Biochemist: What are the two sequences?

Structural biologist: The target is a four-helix bundle copper-binding protein from Sphingobacterium: MAYDELVKRCIDLCQQCETACLTCADACLNEKDIDMLRDCIKTDLECAEICGVTARILALNGDFQKDIVRLCQQLCEACAEECEKHAGHGMEHCEACAKACRACAEACKKLVA

The starting binder is an antibody Fv: VH: QVQLQQSRAELARPGASVKMSCKASGYTSTNSIIQWVKQRPGQALEWIGYIDIKTGYTKNNQKFKDKATLTADKSSSTAYMQLSSLTSDDSAVYYCARYADDRLYWGQGTTLTVSS VL: DIVLTQSPAILSVTPGDSVSLSCRASQSIEFFLHWYQQRSHESPRLLITYTTTLLSGIPSRFSGNGSGTDFTLNINSVETEDFGMYFCQQNYSSNRTFGGGTKLEIK

Predicted complex (target, then binder):
Amino acid sequence: MAYDELVKRCIDLCQQCETACLTCADACLNEKDIDMLRDCIKTDLECAEICGVTARILALNGDFQKDIVRLCQQLCEACAEECEKHAGHGMEHCEACAKACRACAEACKKLVA
Amino acid sequence: QVQLQQSRAELARPGASVKMSCKASGYTSTNSIIQWVKQRPGQALEWIGYIDIKTGYTKNNQKFKDKATLTADKSSSTAYMQLSSLTSDDSAVYYCARYADDRLYWGQGTTLTVSS
Amino acid sequence: DIVLTQSPAILSVTPGDSVSLSCRASQSIEFFLHWYQQRSHESPRLLITYTTTLLSGIPSRFSGNGSGTDFTLNINSVETEDFGMYFCQQNYSSNRTFGGGTKLEIK
């Protein structure tokens, strides 16, 4: 896949991941016992921030785009791992977030490979 | 009410493959995850993995990544598990399970017997 | 993989006794510990999620506590329907694992 196509895919997946992470954080805050979800909420918010910034820097063809993509990969992987702990336990938003984060992390990985 | 109907018992020879099913019916839940669990006679449960029926997203136990392949048919709300390269160690009851309405619903189990 | 060690392997009691079943993790799993019951020839049944949360329809005589590496399932005044196998399960790690089980049997 050509570099330009990898960038377009990474932007798209970062934008989807940002939205999925924000949606997940909001849904976690509406659960009865948020103590179980504190780490999930924190990683969701961190991942949303880095995904948003990464998509914008890639769209600008920024000079430091590969550095931010490497960090985005790391944060997406961490977020996915935290969300996967809650998958299959009544928290569909955590499963959706984990899937989005894994897809974004893979796109980031390919871009900087 | 959520129900999980699993396919019938299977008898297979070593080296073959089998594909078993788990059909979800009843209430439309926000959780579309089906988990798969193995239990050999008189032994503990082993987690095989899960699949999201809506998206096809899977997560597998590393022990089973080359043994079990999880797939789904969204239109029929059916999860499938294919076991390959069967050995006598694969003889077990296999359960599917789905969390909904603050409960974990289980299929009735599919017994696989692998014998010469 | 995270190993869950359950003890005792077999617990023989009379109905009406109160019992505690132990599950110990090989590393911290925080509160990601779940308890299952399995009666003979039945599918498993989830009793408790996240160490302490009773699922709908589970009698209040069941309770769970613990954190980190040491967890306990308590049954106050065992009833005849409570005999069977009990398993703990963790999903702290990507490779979810079960304990070896404790058999609760009638004395």

Every structure and outcome here is a computational prediction, not a measurement.

Biochemist: And the site?

Structural biologist: It covers the target's G88–M91 loop and nearby helical residues: D35, M36, D39, E81, E82, E84–A87, E92, E95, K99 and R102. Antibody residues are labelled heavy or light and numbered sequentially along each chain; the rest are the target's. Each variant is compared with its parent, the best design so far.

Biochemist: The starting design has no reliable pose, so no contacts to go on. What verdict would you give T to R at heavy position 30, in CDR-H1, with N to S at light 91, in CDR-L3?

Structural biologist: Favourable; predicted binding goes up, and this becomes the parent. A pose emerges in which light S91 hydrogen-bonds to the K85 backbone and heavy R30 grazes E92. Either substitution could be responsible.

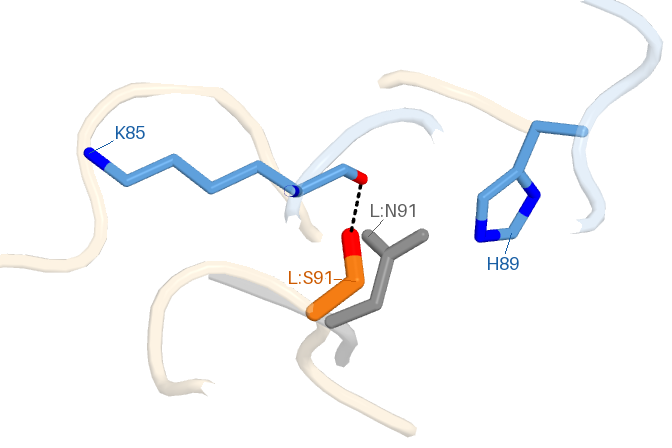
Light N to S at 91 near K85 and H89, with the old side chain gray, the new one orange and target residues blue. Here and below, any dashes link polar atoms that lie close in one sampled model; the text counts only contacts that most of the models share.

Biochemist: Heavy Y57, in CDR-H2, hydrogen-bonds to E84 and lies against E95 and K99; light Y92 rests on K85. With Y to H at heavy 57 and Y to W at light 92, is the modelled binder stronger or weaker?

Structural biologist: Weaker, with no dependable pose. Histidine may lack the reach, or tryptophan may be too bulky.

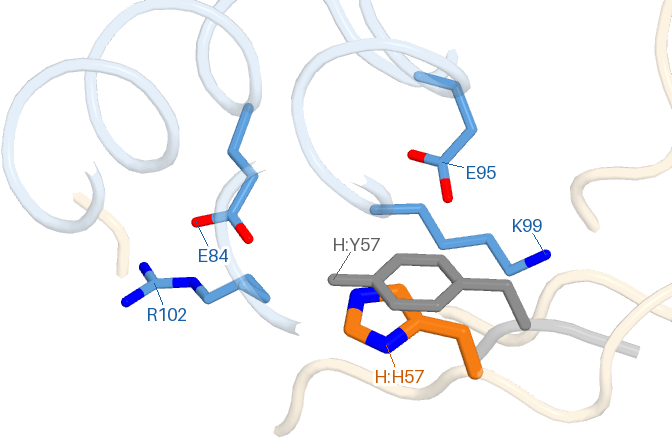
Heavy Y to H at 57, with target E84, E95, K99 and R102.

Biochemist: Light F31, in CDR-L1, touches M36. Light Y50, in CDR-L2, contacts M36, H86 and H89 and hydrogen-bonds to H86. Do F to V at 31 and Y to F at 50 weaken or strengthen predicted binding?

Structural biologist: They weaken it, and the pose becomes uncertain. The pair removes a ring beside the methionine and the hydroxyl available to H86; either loss could matter.

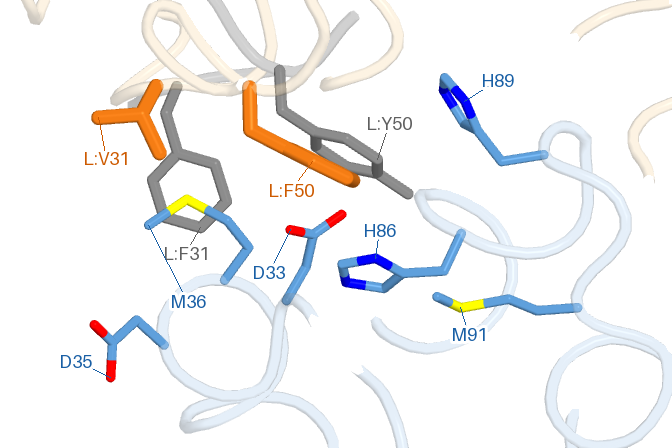
Light Y to F at 50 and F to V at 31, with target M36, H86 and H89.

Biochemist: What's the verdict on Y to H alone at light 50, that same contact with M36, H86 and H89?

Structural biologist: Unfavourable: weaker predicted binding and no settled pose. Histidine can hydrogen-bond, but is probably too short to do so while covering the same surface.

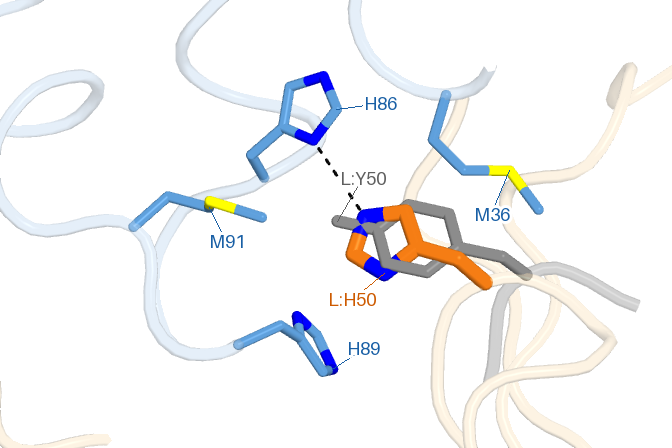
Light Y to H at 50, with target M36, H86, H89 and M91.

Biochemist: Light R96, in CDR-L3, hydrogen-bonds to the backbone of E84 and A87. If R to Y there were the only difference, would predicted binding stay the same?

Structural biologist: No, it would increase greatly, and this is the new parent. Light Y96 hydrogen-bonds to the backbone of E84 and G88 and lies against G88 and H89. Heavy I33 now meets E92, heavy Q35 meets G88 and light H34 bonds to H89, though heavy Y57 loses its bond to E84. Glycine leaves the backbone exposed, so a flat ring with a polar tip probably seats well there.

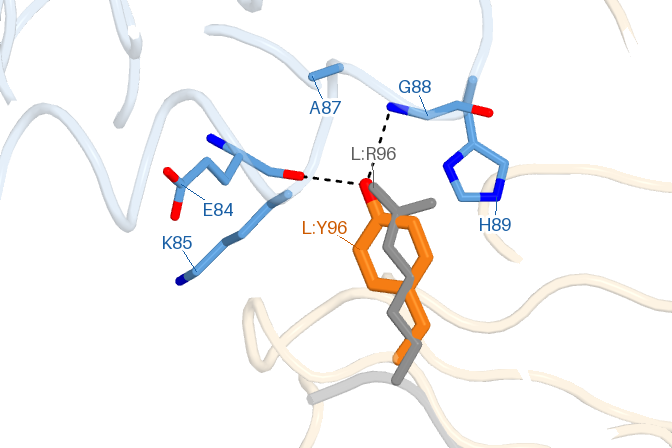
Light R to Y at 96, with target E84, A87, G88 and H89.

Biochemist: Light E30 sits near D39, two negative charges together. What verdict would you give E to K at 30?

Structural biologist: Unfavourable; predicted binding drops sharply and no reliable pose remains. Charge pairing would suggest the opposite, and the contacts don't explain it.

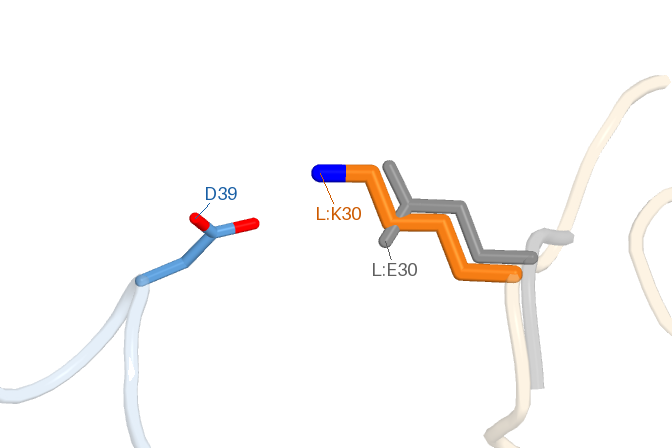
Light E to K at 30, laid onto the parent's pose, with target D39.

Biochemist: Light Y92 rests on K85, and light S93 has no consistent contact. With Y to Q at 92 and S to W at 93, is the prediction stronger or weaker?

Structural biologist: Weaker. Light Q92 hydrogen-bonds to K85, light W93 only brushes E81, and heavy I33 loses E92. A ring along the lysine's carbon chain may be worth more than a bond to it, but the tryptophan could also be to blame.

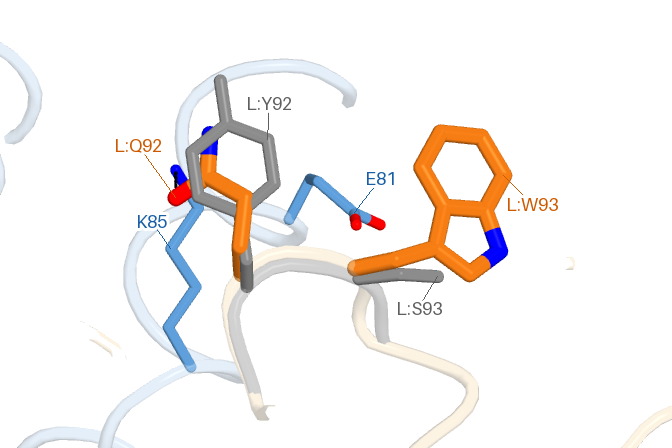
Light Y to Q at 92 and S to W at 93, with target E81 and K85.

Biochemist: Heavy S29 makes no lasting contact, while heavy D52 presses against the like-charged E95. Do S to K at 29 and D to N at 52 weaken or strengthen predicted binding?

Structural biologist: They strengthen it, and both are carried forward. Heavy N52 still touches E95 and now hydrogen-bonds to it, while light S94 switches its bond from E81 to E84. Replacing repulsion with a hydrogen-bond donor is a plausible cause. Heavy K29 finds no stable partner, but its charge could also help near this acidic surface.

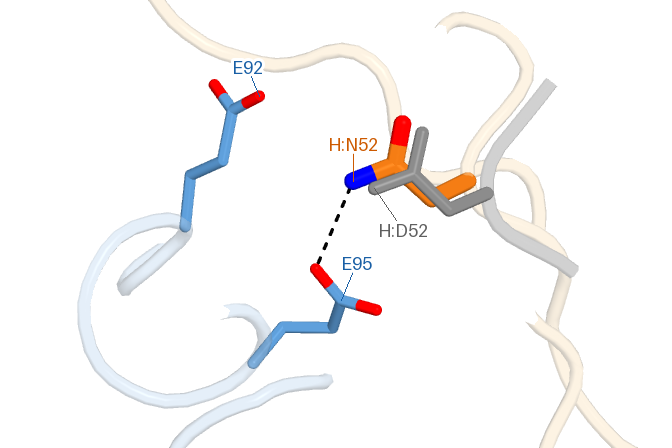
Heavy D to N at 52, with target E92 and E95.

Biochemist: Heavy S32 hydrogen-bonds to E92, and heavy Y57 now leans on K99. What's the verdict on S to G at 32 with Y to F at 57?

Structural biologist: Unfavourable: weaker predicted binding. Heavy F57 keeps the K99 contact, but heavy G32 hardly reaches E92. The missing hydrogen bond is a likely cost, although both positions lose a hydroxyl.

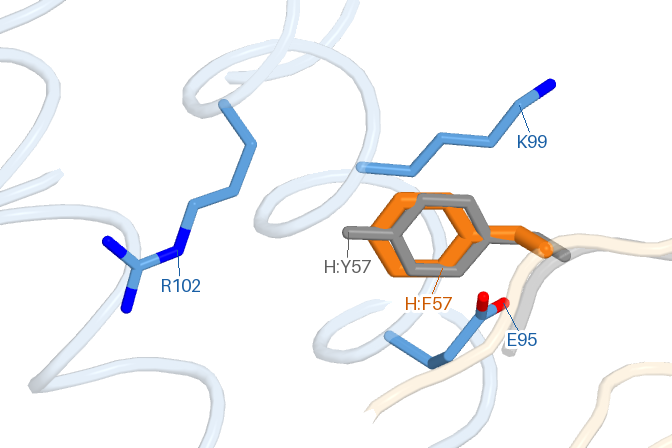
Heavy Y to F at 57, with target E95, K99 and R102.

Biochemist: Heavy Q35 and light Y96 both touch G88 and bond to its backbone, and the tyrosine also bonds to that of E84. With Q to L at heavy 35 and Y to T at light 96, would predicted binding hold?

Structural biologist: No, it would fall steeply. Heavy L35 touches G88 without bonding, and light T96 loses steady contact. Light Q89 also loses its bond to H89, and light S94 lets go of E84. The exposed backbone seems to need polar groups long enough to reach it.

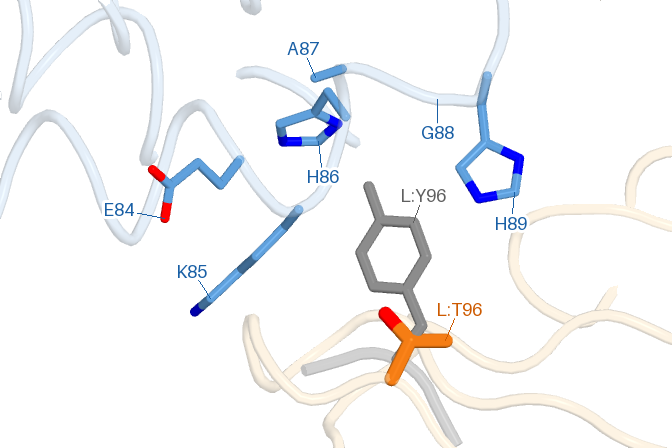
Light Y to T at 96, with target E84 through H89.

Biochemist: Heavy Y50 lies against A87 and E95, and light F32 against K85 and H86. What verdict would you give Y to N at heavy 50 with F to W at light 32?

Structural biologist: Strongly unfavourable; predicted binding goes down and the pose is unresolved. Asparagine may leave a gap, or tryptophan may crowd the helix.

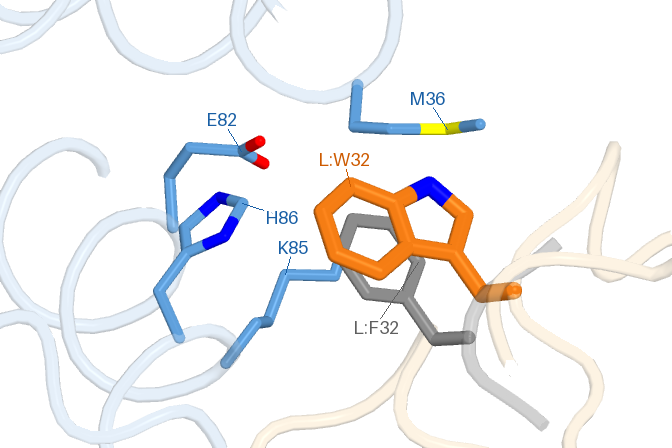
Light F to W at 32, with target M36, E82, K85 and H86.

Biochemist: Heavy Y99, in CDR-H3, covers H89 and G90. Is the modelled binder stronger or weaker with Y to V at 99?

Structural biologist: Weaker. Heavy V99 touches the same residues, but a small branched side chain probably covers the loop less well than a ring.

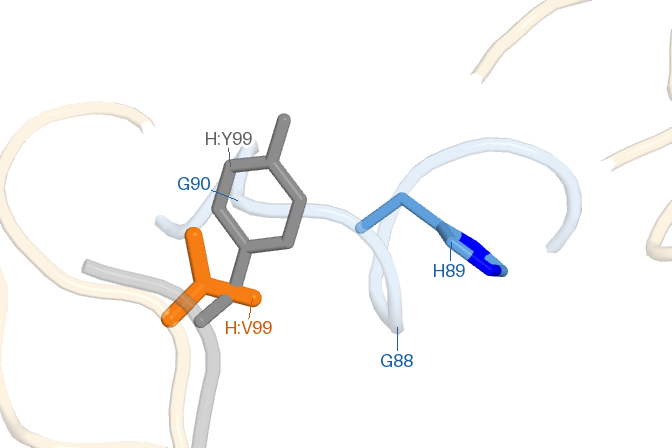
Heavy Y to V at 99, with target G88, H89 and G90.

Biochemist: Heavy S32 bonds to E92, and heavy T55 just skims K99. Do S to Y at 32 and T to D at 55 weaken or strengthen predicted binding?

Structural biologist: Neither; it's about steady, so the parent stays. Heavy Y32 bonds to E92 through its own backbone, and heavy D55 forms a salt bridge with K99. An exposed salt bridge may add little, or the two effects may cancel.

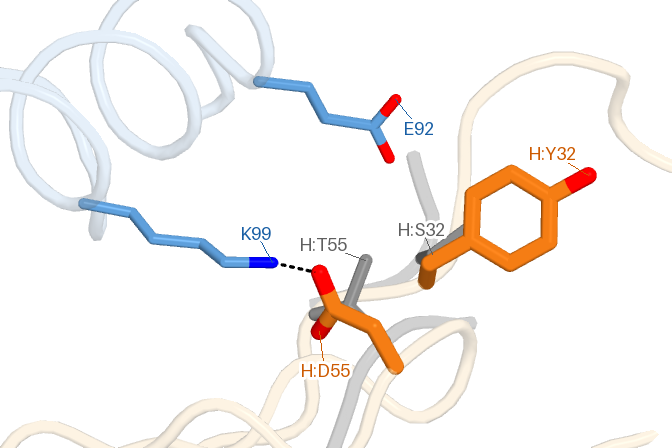
Heavy S to Y at 32 and T to D at 55, with target E92 and K99.

Biochemist: Heavy N52 touches and hydrogen-bonds to E95. What's the verdict on N to M at 52?

Structural biologist: Unfavourable: much weaker predicted binding. Heavy M52 touches E95 but cannot donate the bond. Heavy S32 loses its bond to E92 and light S94 its bond to E84. New contacts from heavy I33 to A87, heavy T55 to K99 and heavy Y57 to E84 don't compensate. The carboxylate probably needs a well-placed donor.

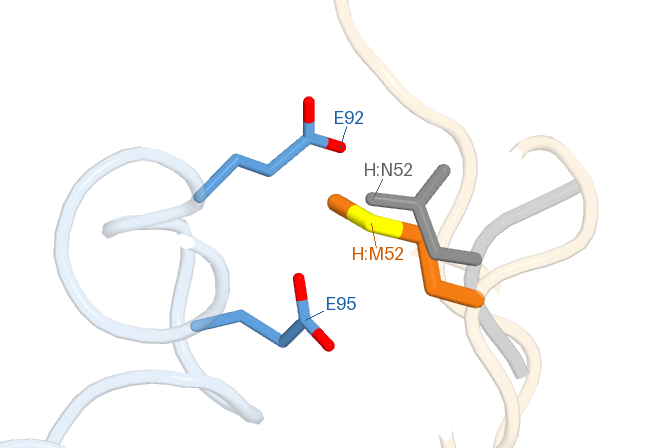
Heavy N to M at 52, with target E92 and E95.

Biochemist: Light Y50 holds M36 and H86, and light Y96 bonds to the E84 and G88 backbone. With Y to E at 50 and Y to I at 96, would predicted binding stay the same?

Structural biologist: No, it would decrease greatly, leaving no trustworthy pose. Both rings go, isoleucine's side chain cannot hydrogen-bond, and glutamate brings negative charge to an acidic target. Any of these might contribute.

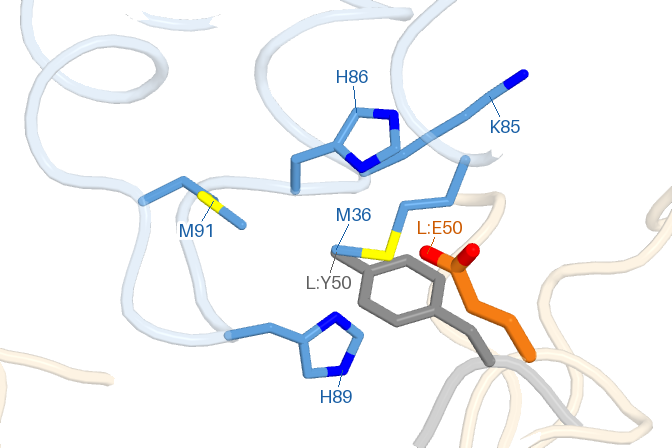
Light Y to E at 50, with target M36, K85, H86, H89 and M91.

Biochemist: Heavy Y50 contacts A87 and E95, and heavy Y99 contacts H89 and G90. What verdict would you give Y to R at 50 with Y to E at 99?

Structural biologist: Unfavourable; predicted binding falls a long way and the pose is indeterminate. Arginine could in principle pair with E95, but these positions seem to prefer rings to charges. The two effects can't be separated.

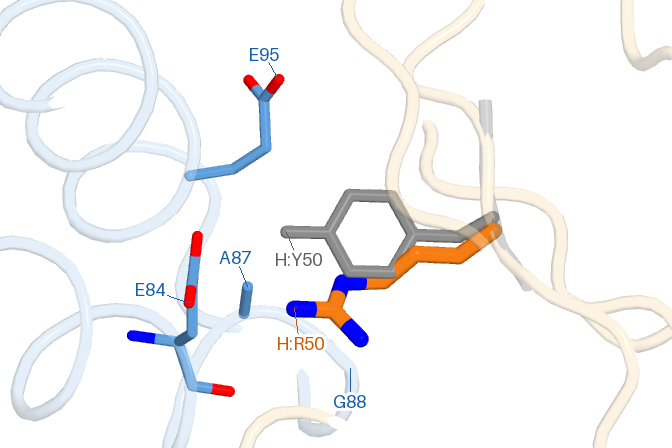
Heavy Y to R at 50, laid onto the parent's pose, with target E84, A87, G88 and E95.

Biochemist: Heavy Y57 leans on K99. With Y to M at 57 alone, is the prediction stronger or weaker?

Structural biologist: Weaker, although heavy M57 still meets K99. Since the histidine and phenylalanine variants also fell behind, tyrosine's ring and hydroxyl may both matter, but only this variant isolates the position.

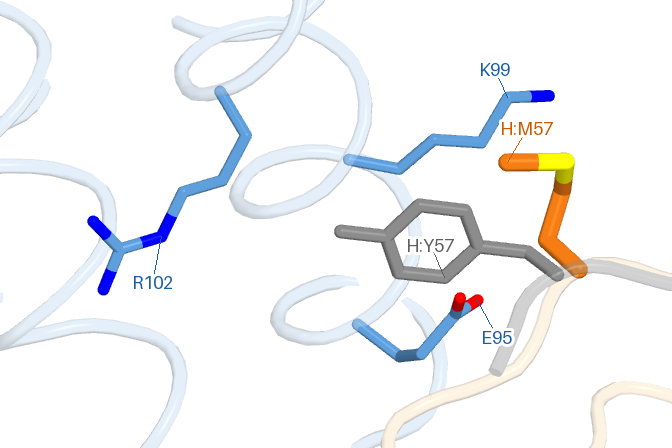
Heavy Y to M at 57, with target E95, K99 and R102.

Biochemist: Back at heavy N52, with its bond to E95, does N to S weaken or strengthen predicted binding?

Structural biologist: It weakens it greatly. Heavy S52 touches E95 without bonding, and heavy Y50 loses E95. Heavy T55 picks up a bond to E95 and contact with K99, and heavy Y57 bonds to E84, without rescuing the design. Serine is probably too short; asparagine offers both reach and a donor.

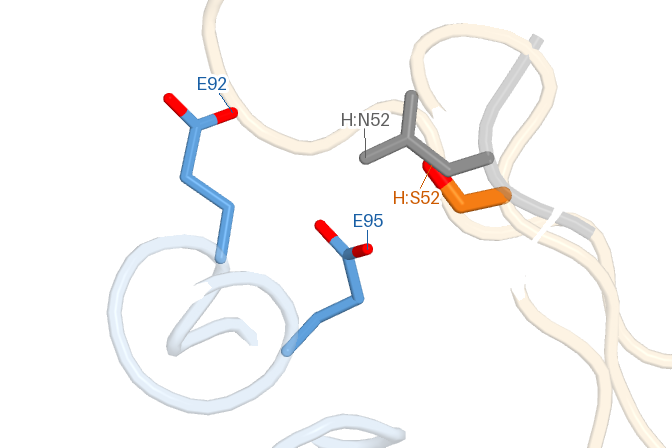
Heavy N to S at 52, with target E92 and E95.

Biochemist: Which design is best overall?

Structural biologist: The one carrying heavy K29, R30 and N52 with light S91 and Y96: VH: QVQLQQSRAELARPGASVKMSCKASGYTKRNSIIQWVKQRPGQALEWIGYINIKTGYTKNNQKFKDKATLTADKSSSTAYMQLSSLTSDDSAVYYCARYADDRLYWGQGTTLTVSS VL: DIVLTQSPAILSVTPGDSVSLSCRASQSIEFFLHWYQQRSHESPRLLITYTTTLLSGIPSRFSGNGSGTDFTLNINSVETEDFGMYFCQQSYSSNYTFGGGTKLEIK

It is predicted to bind far better than the start, with a confidently modelled interface.

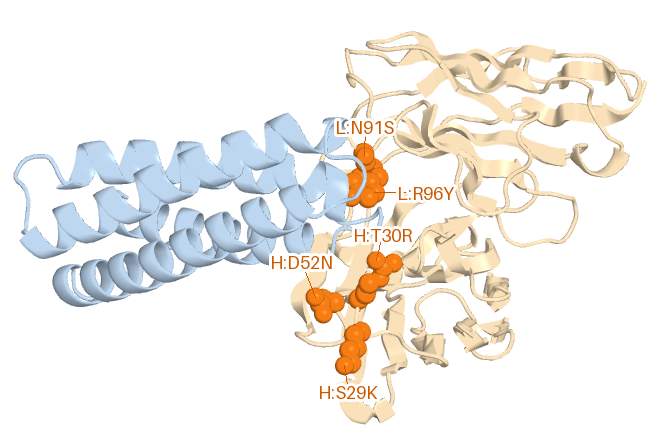
The final complex, with the target pale blue, the binder pale orange and side chains that differ from the start as orange spheres.

Biochemist: So what does this target want from a binder?

Structural biologist: The predictions favour rings and neutral hydrogen-bonding groups around the stretch from E84 to E95. The clearest cases are tyrosine at light 96 for the E84 and G88 backbone, asparagine at heavy 52 for E95, and tyrosines at light 50 for M36 and H86, heavy 99 for H89 and G90, and heavy 57 for K99.

Paired substitutions suggest, less firmly, keeping the rings at heavy 50 and light 31, 32 and 92, along with the hydrogen bonds from heavy S32, heavy Q35 and light S91.

The predictions disfavour shrinking those rings, removing the donor beside E95, and trusting charge pairing alone: lysine at light 30 fares far worse, and the variant with a salt bridge to K99 gains nothing.